The starting design is a nanobody (VHH) modelled against a DUF3572 family protein from Sphingomonas. It lies along a target helix, touching it with all three CDR loops and part of the framework.

Target sequence: MPVTTPTDAVSLGLIALATAVSDERRARRFLNLTGIGTEELRARAADPAILAALIRFLEAFEPDLVEVAGEIGVKPDELVAARRALEEAEQQ

Starting nanobody: QVQLQESGGGSVQPGGSLTLSCAASGYTDRVELMGWFRQAPGKENEGVAAIFPSLDSITYADSVKGRFTISRDNAKDTVYLRMNSLKPEDTAIYYCASVVKDYSTGRTKAYWGQGTQVTVSS

Folding the sequences together gives this model.
């Protein structure tokens, strides 16, 4: 089997975003809790700040983090590592 | 079981154009993401372009904005990447990926294609 998931934090964040918002209730909660509008999300989905916010949202409710990680085929720790990398990119 | 097959790769000179296609086979329920990723020799895999149908969103890596266009045929399970003004740094294996929600089980899975080589050389 070829590559299962990308090692790049932005790529992993994009896959995680798609997986997380496939649940409509979770998607609404994400947008409501973060204050990110649908137009902003459309325009900035690849922005490290948006992707980091998505993963932080999953970390705040572990069942979501575990479910999304499992559906992607990665460990939850890999999502957390991606979030840290995305946040470091923001701070610089 | 969804399978993704890329096609359209090849060799071109700098400034040239190529269009990649990604055809899904098998019955597909709701597609949450169709995207193109690439891996150049000695580099990490990176996202190139993606469509998020449920968000009505299309995104591009900064390095390809204005040169690449991703599109989807609504009547088919096919996504395209039109690549114009190709540069040597675009040389990579290009992979199609999708995230699909299966309505019957409620589960979401990520699928990856086998890859297609794009080579841009003078």
């Amino acid at each position: 089997m070829p590559v299962t998931t990308p090692t790049d934090a932005v790529s992993l964040g994009l896959i995680a975003l798609a997986t997380a918002v496939s649940d409509e209730r979770r998607a609404r909660r994400f947008l409501n809790l973060t204050g990110i509008g649908t137009e902003e999300l459309r325009a900035r989905a690849a922005d490290p700040a948006i992707l980091a916010a998505l993963i932080r949202f999953l970390e705040a409710f572990e069942p979501d983090l575990v479910e999304v990680a499992g559906e992607i085929g990665v460990k939850p720790d890999e999502l957390v590592a991606a979030r840290r990398a995305l946040e470091e990119a923001e701070q610089q | 079981q969804v399978q993704l097959q890329e096609s359209g790769g090849g060799s071109v000179q700098p400034g040239g154009s190529l269009t990649l296609s990604c055809a899904a086979s098998g019955y597909t329920d709701r597609v949450e993401l169709m995207g193109w990723f690439r891996q150049a020799p000695g580099k990490e895999n990176e996202g190139v372009a993606a469509i998020f149908p449920s968000l009505d969103s299309i995104t591009y890596a900064d390095s390809v904005k204005g040169r690449f266009t991703i599109s989807r045929d609504n009547a088919k399970d096919t996504v395209y990447l039109r690549m114009n003004s190709l540069k040597p740094e675009d040389t990579a294996i290009y992979y199609c990926a999708s995230v699909v929600k299966d309505y019957s089980t409620g589960r979401t899975k990520a699928y990856w294609g086998q890859g297609t080589q794009v080579t841009v050389s003078s």

Numbering is sequential along each chain and follows no antibody scheme. The nanobody's Leu33, Phe37, Phe52 and Val99 cover a nonpolar patch formed by target Leu14, Ile15, Leu17 and Ala18. CDR1 and CDR3 hydrogen-bond to target Ser22, while CDR2 reaches target Arg42. All structures and binding effects here are computed, and only experiments could confirm them. Below, residues belong to the nanobody unless marked as the target's.

## Position 53

Q: Pro53 in CDR2 makes no lasting contact with the target. What happens with leucine in place of Pro53?

A: Predicted binding is weaker, and the mutant has no reliable placement on the target. Proline restricts the backbone, so it may help shape this loop.

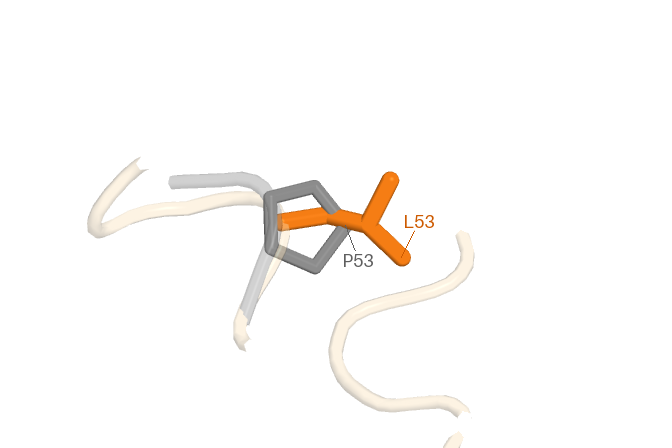
Leucine (orange) in place of Pro53 (gray), with no target residue (blue in other close-ups) near enough to draw. Dashes in these pictures mark polar contacts in a single prediction; a bond that most other predictions lack is treated as absent in the text.

## Position 57

Q: Ser57 rests against target Arg42 and hydrogen-bonds to its backbone. How does glutamine in place of Ser57 fare?

A: Predicted affinity is far lower, with no dependable bound arrangement. A bond to the target's backbone may require a short side chain here.

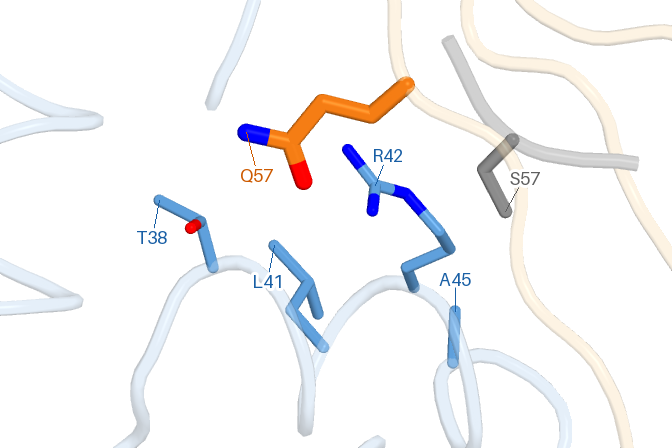
Glutamine in place of Ser57, near target Leu41, Arg42 and Ala45.

## Positions 32, 56 and 99

Q: Glu32 touches target Ala18 and Ser22, the Asp56 backbone bonds to target Arg42, and Val99 meets target Ile15 and Ala18. What follows from tyrosine in place of Glu32, glycine in place of Asp56 and isoleucine in place of Val99?

A: Predicted binding is greatly reduced, and the complex is uncertain. Added bulk or a looser CDR2 could be responsible, but the substitutions cannot be judged separately.

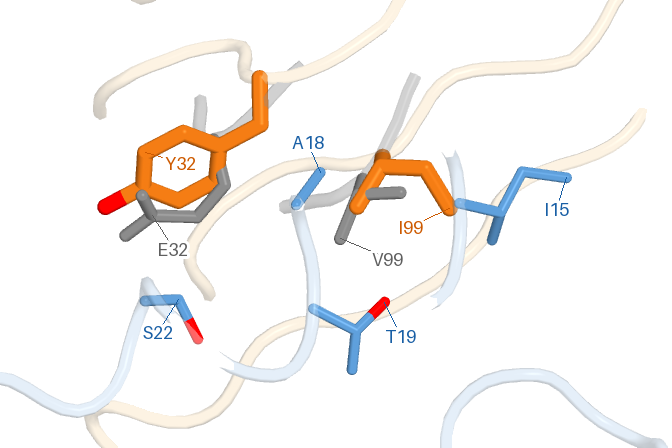
Isoleucine in place of Val99 and tyrosine in place of Glu32, near target Ile15, Ala18 and Ser22.

## Position 103

Q: Tyr103 in CDR3 has no persistent target contact. Does serine in place of Tyr103 matter?

A: Predicted binding is stronger, and this mutant becomes the parent sequence, on which further substitutions are made. Serine also lacks a persistent contact, so the contacts leave the gain unexplained.

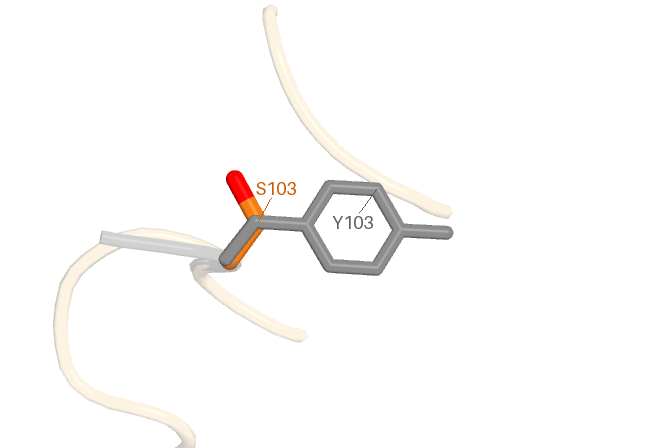
Serine in place of Tyr103, with no target residue near enough to draw.

## Position 108

Q: Thr108 touches target Thr19, hydrogen-bonds to target Ser22 and bonds through its backbone to target Glu71. What about asparagine in place of Thr108?

A: In this parent sequence, predicted affinity is much lower. No trustworthy placement emerges, so there are no new contacts to explain why.

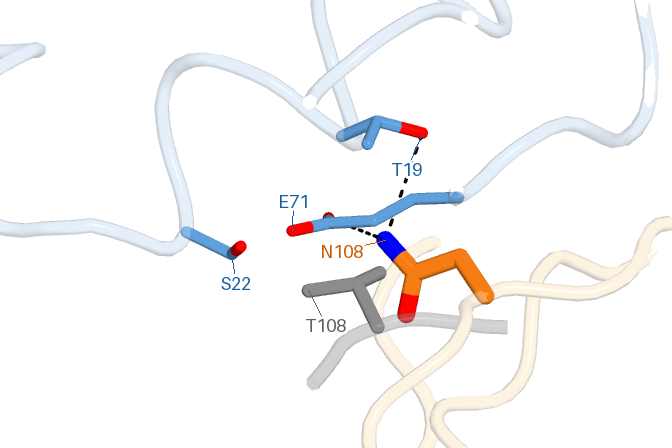
Asparagine in place of Thr108, near target Thr19, Ser22 and Glu71.

## Positions 54, 57 and 99

Q: Ser54 has no regular target partner, Ser57 bonds to target Arg42, and Val99 touches target Ile15 and Ala18. What comes of asparagine in place of Ser54, valine in place of Ser57 and leucine in place of Val99?

A: The mutant's predicted binding is far weaker and its position unresolved. Valine lacks serine's hydrogen-bonding hydroxyl, a plausible cause that this combination does not isolate.

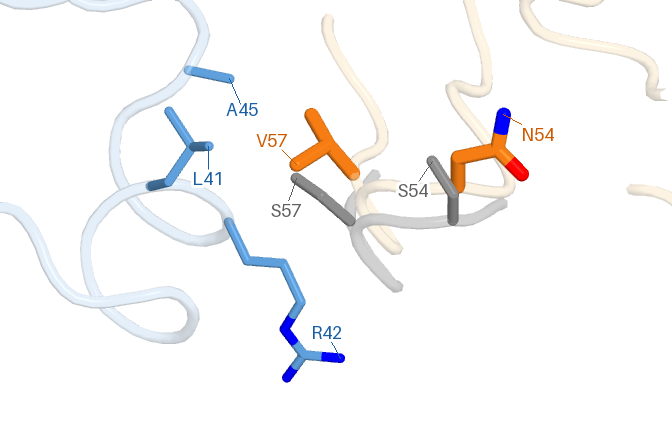
Valine in place of Ser57 and asparagine in place of Ser54, with target Leu41, Arg42 and Ala45.

## Positions 32, 52 and 108

Q: Glu32 meets target Ala18 and Ser22; Phe52 covers target Leu14, Leu17 and Ala18; Thr108 engages target Thr19, Ser22 and Glu71. How do asparagine in place of Glu32, leucine in place of Phe52 and asparagine in place of Thr108 fare together?

A: Predicted binding is greatly improved, and all three enter the parent sequence. Asn32 touches target Ser22, and Leu52 covers target Leu14 and Ala18. Asn108 keeps threonine's contacts while adding packing and a side-chain hydrogen bond to target Glu71.

Elsewhere, Leu33 gains contact with target Leu14, and Asn45 forms backbone-to-backbone bonds with target Pro6 and Asp8. Arg30 loses a salt bridge to target Glu24, Asp56 its bond to target Arg42, and Thr59 its contact with target Ala45. Since Asn108 alone was unfavorable, one or both companions may let the nanobody settle in a way that accommodates it.

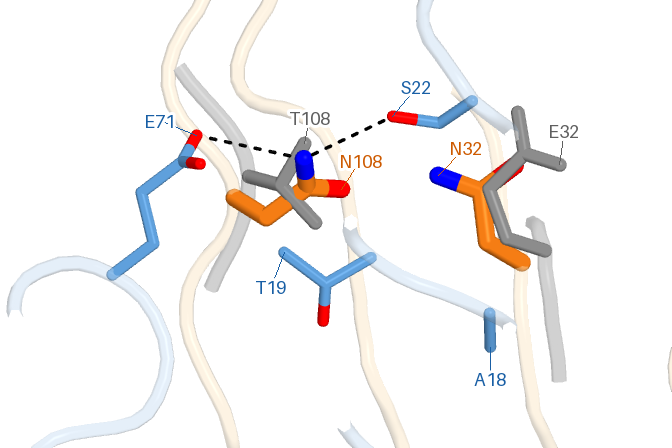
Asparagines in place of Thr108 and Glu32, near target Ala18, Thr19, Ser22 and Glu71.

## Positions 55, 57 and 99

Q: Leu55 lies against target Leu17, Val21 and Leu41, Ser57 bonds to target Arg42, and Val99 grazes target Ile15 and Thr19. What happens with tryptophan in place of Leu55, glutamate in place of Ser57 and asparagine in place of Val99?

A: Predicted affinity is far lower, and no convincing complex forms in the model. The two larger side chains may crowd CDR2, though no single cause is established.

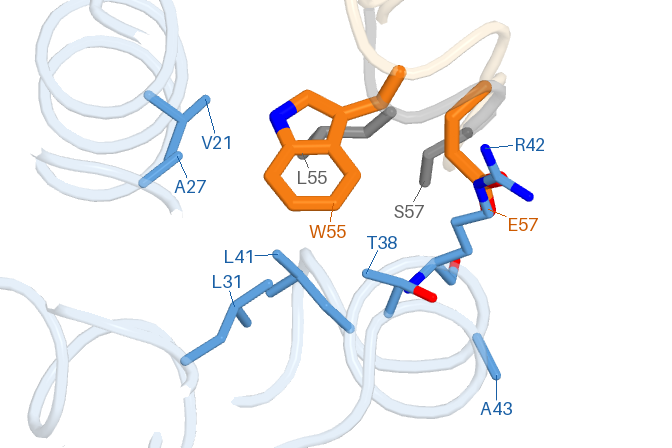
Tryptophan in place of Leu55 and glutamate in place of Ser57, near target Val21, Leu41 and Arg42.

## Position 56

Q: Asp56 only brushes target Arg42. What does asparagine in place of Asp56 do?

A: Predicted binding is reduced, although Asn56 rests against that arginine. Losing a negative charge beside a positive one may outweigh the closer contact.

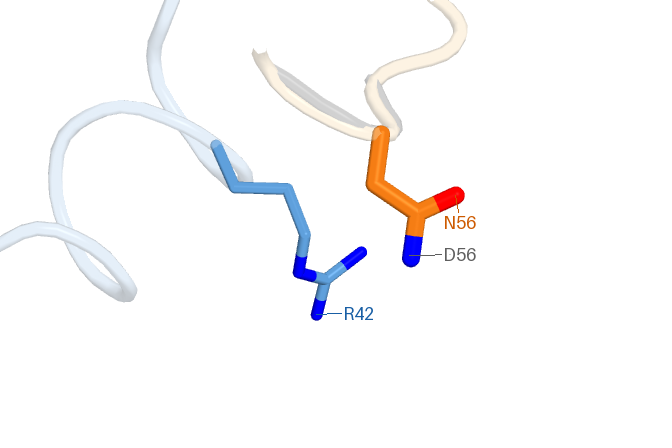
Asparagine in place of Asp56, beside target Arg42.

## Position 54

Q: Ser54 lightly touches target Val21. How does asparagine in place of Ser54 behave alone?

A: Predicted binding is essentially unchanged, so the parent sequence stays. Asn54 has no lasting contact, and Asn45 loses its backbone bond to target Pro6. Position 54 appears peripheral.

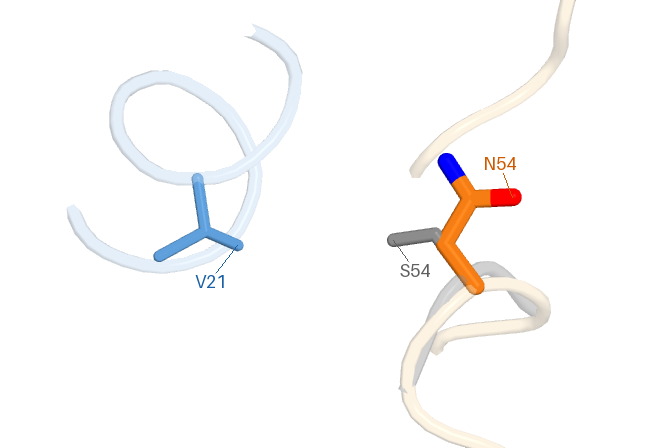
Asparagine in place of Ser54, near target Val21.

## Position 110

Q: Ala110 in CDR3 just reaches target Glu71. What follows from leucine in place of Ala110?

A: Predicted affinity is higher, and the substitution joins the parent sequence. Leu110 contacts target Ile15 and Ile72, while Thr59 gains contact with target Leu14. The longer side chain probably buries nonpolar surface beyond alanine's reach.

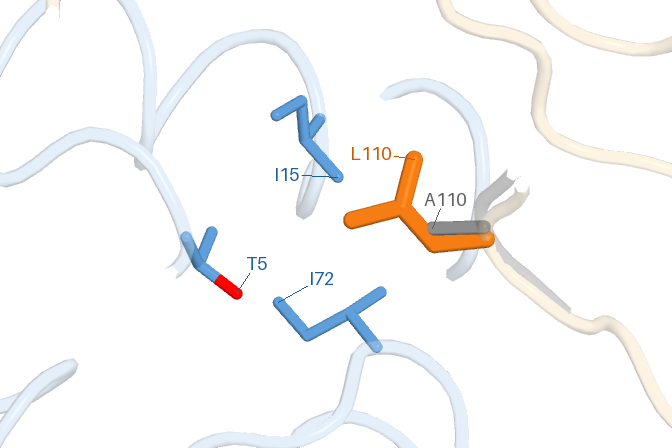
Leucine in place of Ala110, near target Thr5, Ile15 and Ile72.

## Position 56 again

Q: Asp56 now lies against target Arg42. What about glutamate in place of Asp56?

A: Predicted affinity is about the same, and aspartate stays. Glu56 only skims the arginine, which, together with the asparagine mutant, suggests that charge matters more here than close packing.

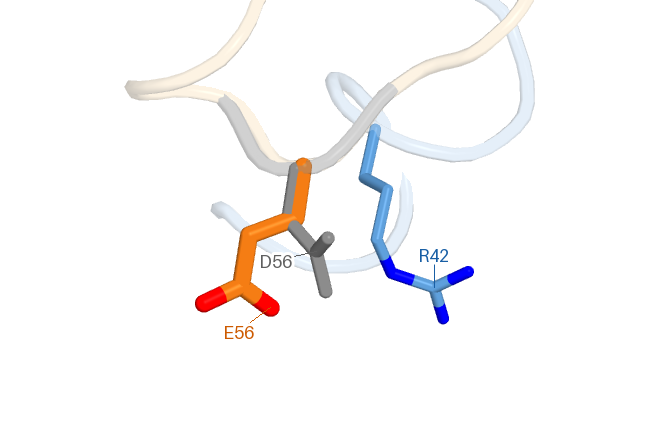
Glutamate in place of Asp56, beside target Arg42.

## Positions 52, 55 and 59

Q: Leu52 covers target Leu14 and Ala18; Leu55 meets target Leu17, Val21 and Leu41; Thr59 touches target Leu14 and Ala46. What results from histidine in place of Leu52, methionine in place of Leu55 and glutamine in place of Thr59?

A: Predicted binding is much weaker. His52 keeps only target Leu14, Met55 retains leucine's partners, and Gln59 touches target Ala45 and Ala46. The latter two add hydrogen bonds to target Arg42, but Leu33, Gly47 and Asp56 lose contacts with target Leu14, Asp8 and Arg42, respectively. Polar histidine may suit the nonpolar patch poorly, though its effect is not isolated.

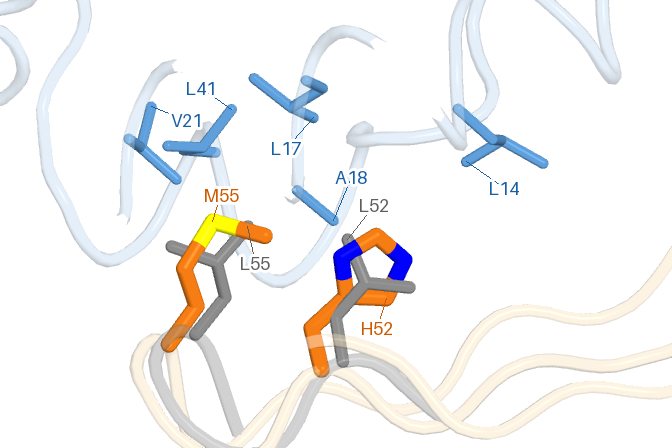
Methionine in place of Leu55 and histidine in place of Leu52, near target Leu14, Leu17, Val21 and Leu41.

## Position 52

Q: Leu52 sits on target Leu14 and Ala18. What happens with the original phenylalanine in place of Leu52?

A: This mutant's predicted affinity is lower. Phe52 touches the same pair, but Leu33, Gly47 and Leu55 lose contacts with target Leu14, Asp8 and Leu17, respectively, while the Leu55 backbone gains a bond to target Arg42. The larger ring probably disturbs its neighbors' fit.

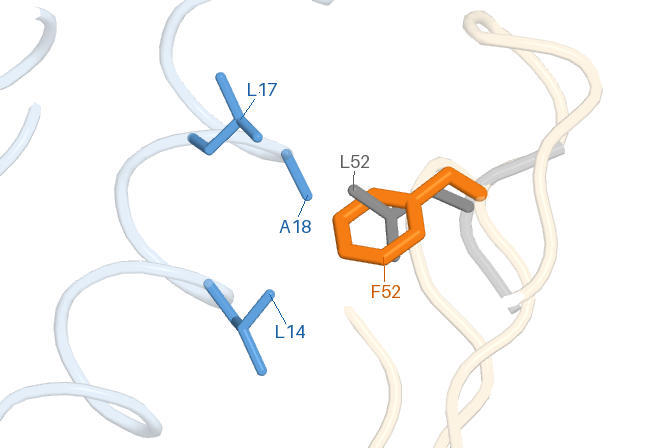
Phenylalanine in place of Leu52, near target Leu14, Leu17 and Ala18.

## Position 109

Q: Lys109 grazes target Glu71. Does asparagine in place of Lys109 make a difference?

A: Predicted binding is effectively unchanged, and lysine stays. Asn109 makes the same glancing contact, suggesting that the positive charge contributes little.

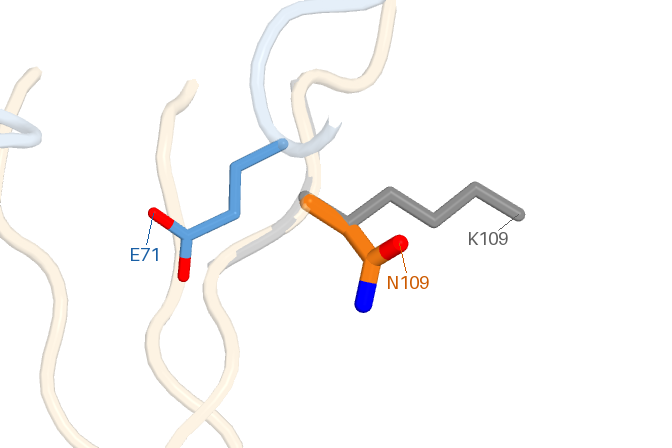
Asparagine in place of Lys109, near target Glu71.

## Position 99

Q: Val99 makes faint contact with target Ile15 and Thr19. How does leucine in place of Val99 fare alone?

A: Predicted affinity is similar, so valine remains. Leu99 meets target Ala18 and Thr19, and Arg107 reaches target Glu71, but these contacts apparently bring no net benefit.

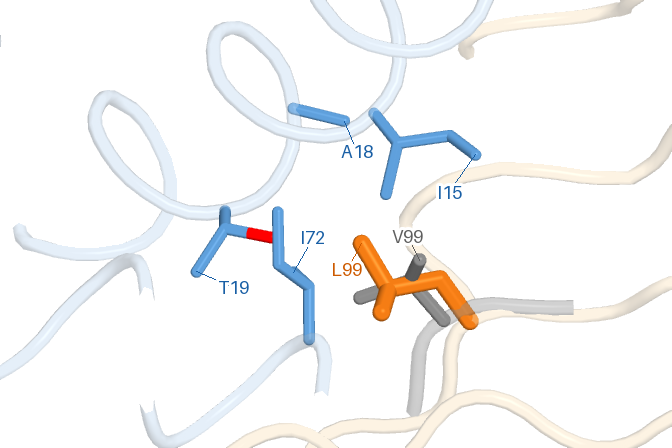
Leucine in place of Val99, near target Ile15, Ala18, Thr19 and Ile72.

## What the predictions favor

The best design is the mutant that introduced Leu110, which also carries Asn32, Leu52, Ser103 and Asn108. Its predicted binding is far stronger than the starting design's, and its interface is modelled with confidence.

Best design: QVQLQESGGGSVQPGGSLTLSCAASGYTDRVNLMGWFRQAPGKENEGVAAILPSLDSITYADSVKGRFTISRDNAKDTVYLRMNSLKPEDTAIYYCASVVKDSSTGRNKLYWGQGTQVTVSS

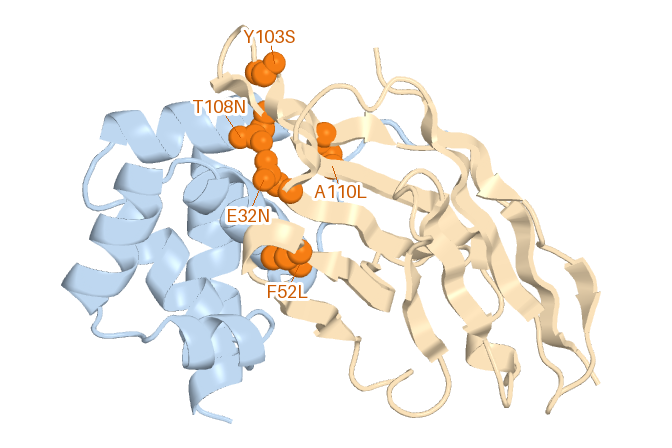
The final complex, with the target pale blue, the nanobody pale orange and the substituted side chains as orange spheres.

The predictions favor aliphatic side chains over the target's nonpolar surface: Leu52 on target Leu14 and Ala18, and Leu110 on target Ile15 and Ile72, supported by the retained Leu33, Phe37 and Leu55. Around that core, they favor a small serine at 57 and an acidic residue at 56, both facing target Arg42. Asn108 links target Ser22 and Glu71, but is favored only as tested alongside Asn32 and Leu52. Pro53 and Ser103 are preferred despite lacking lasting contacts.

They argue against phenylalanine at 52, leucine at 53, neutral asparagine at 56 and glutamine at 57. Every mutant with several CDR2 substitutions has much weaker predicted binding, even one that adds hydrogen bonds, so the predictions favor preserving that loop's overall fit.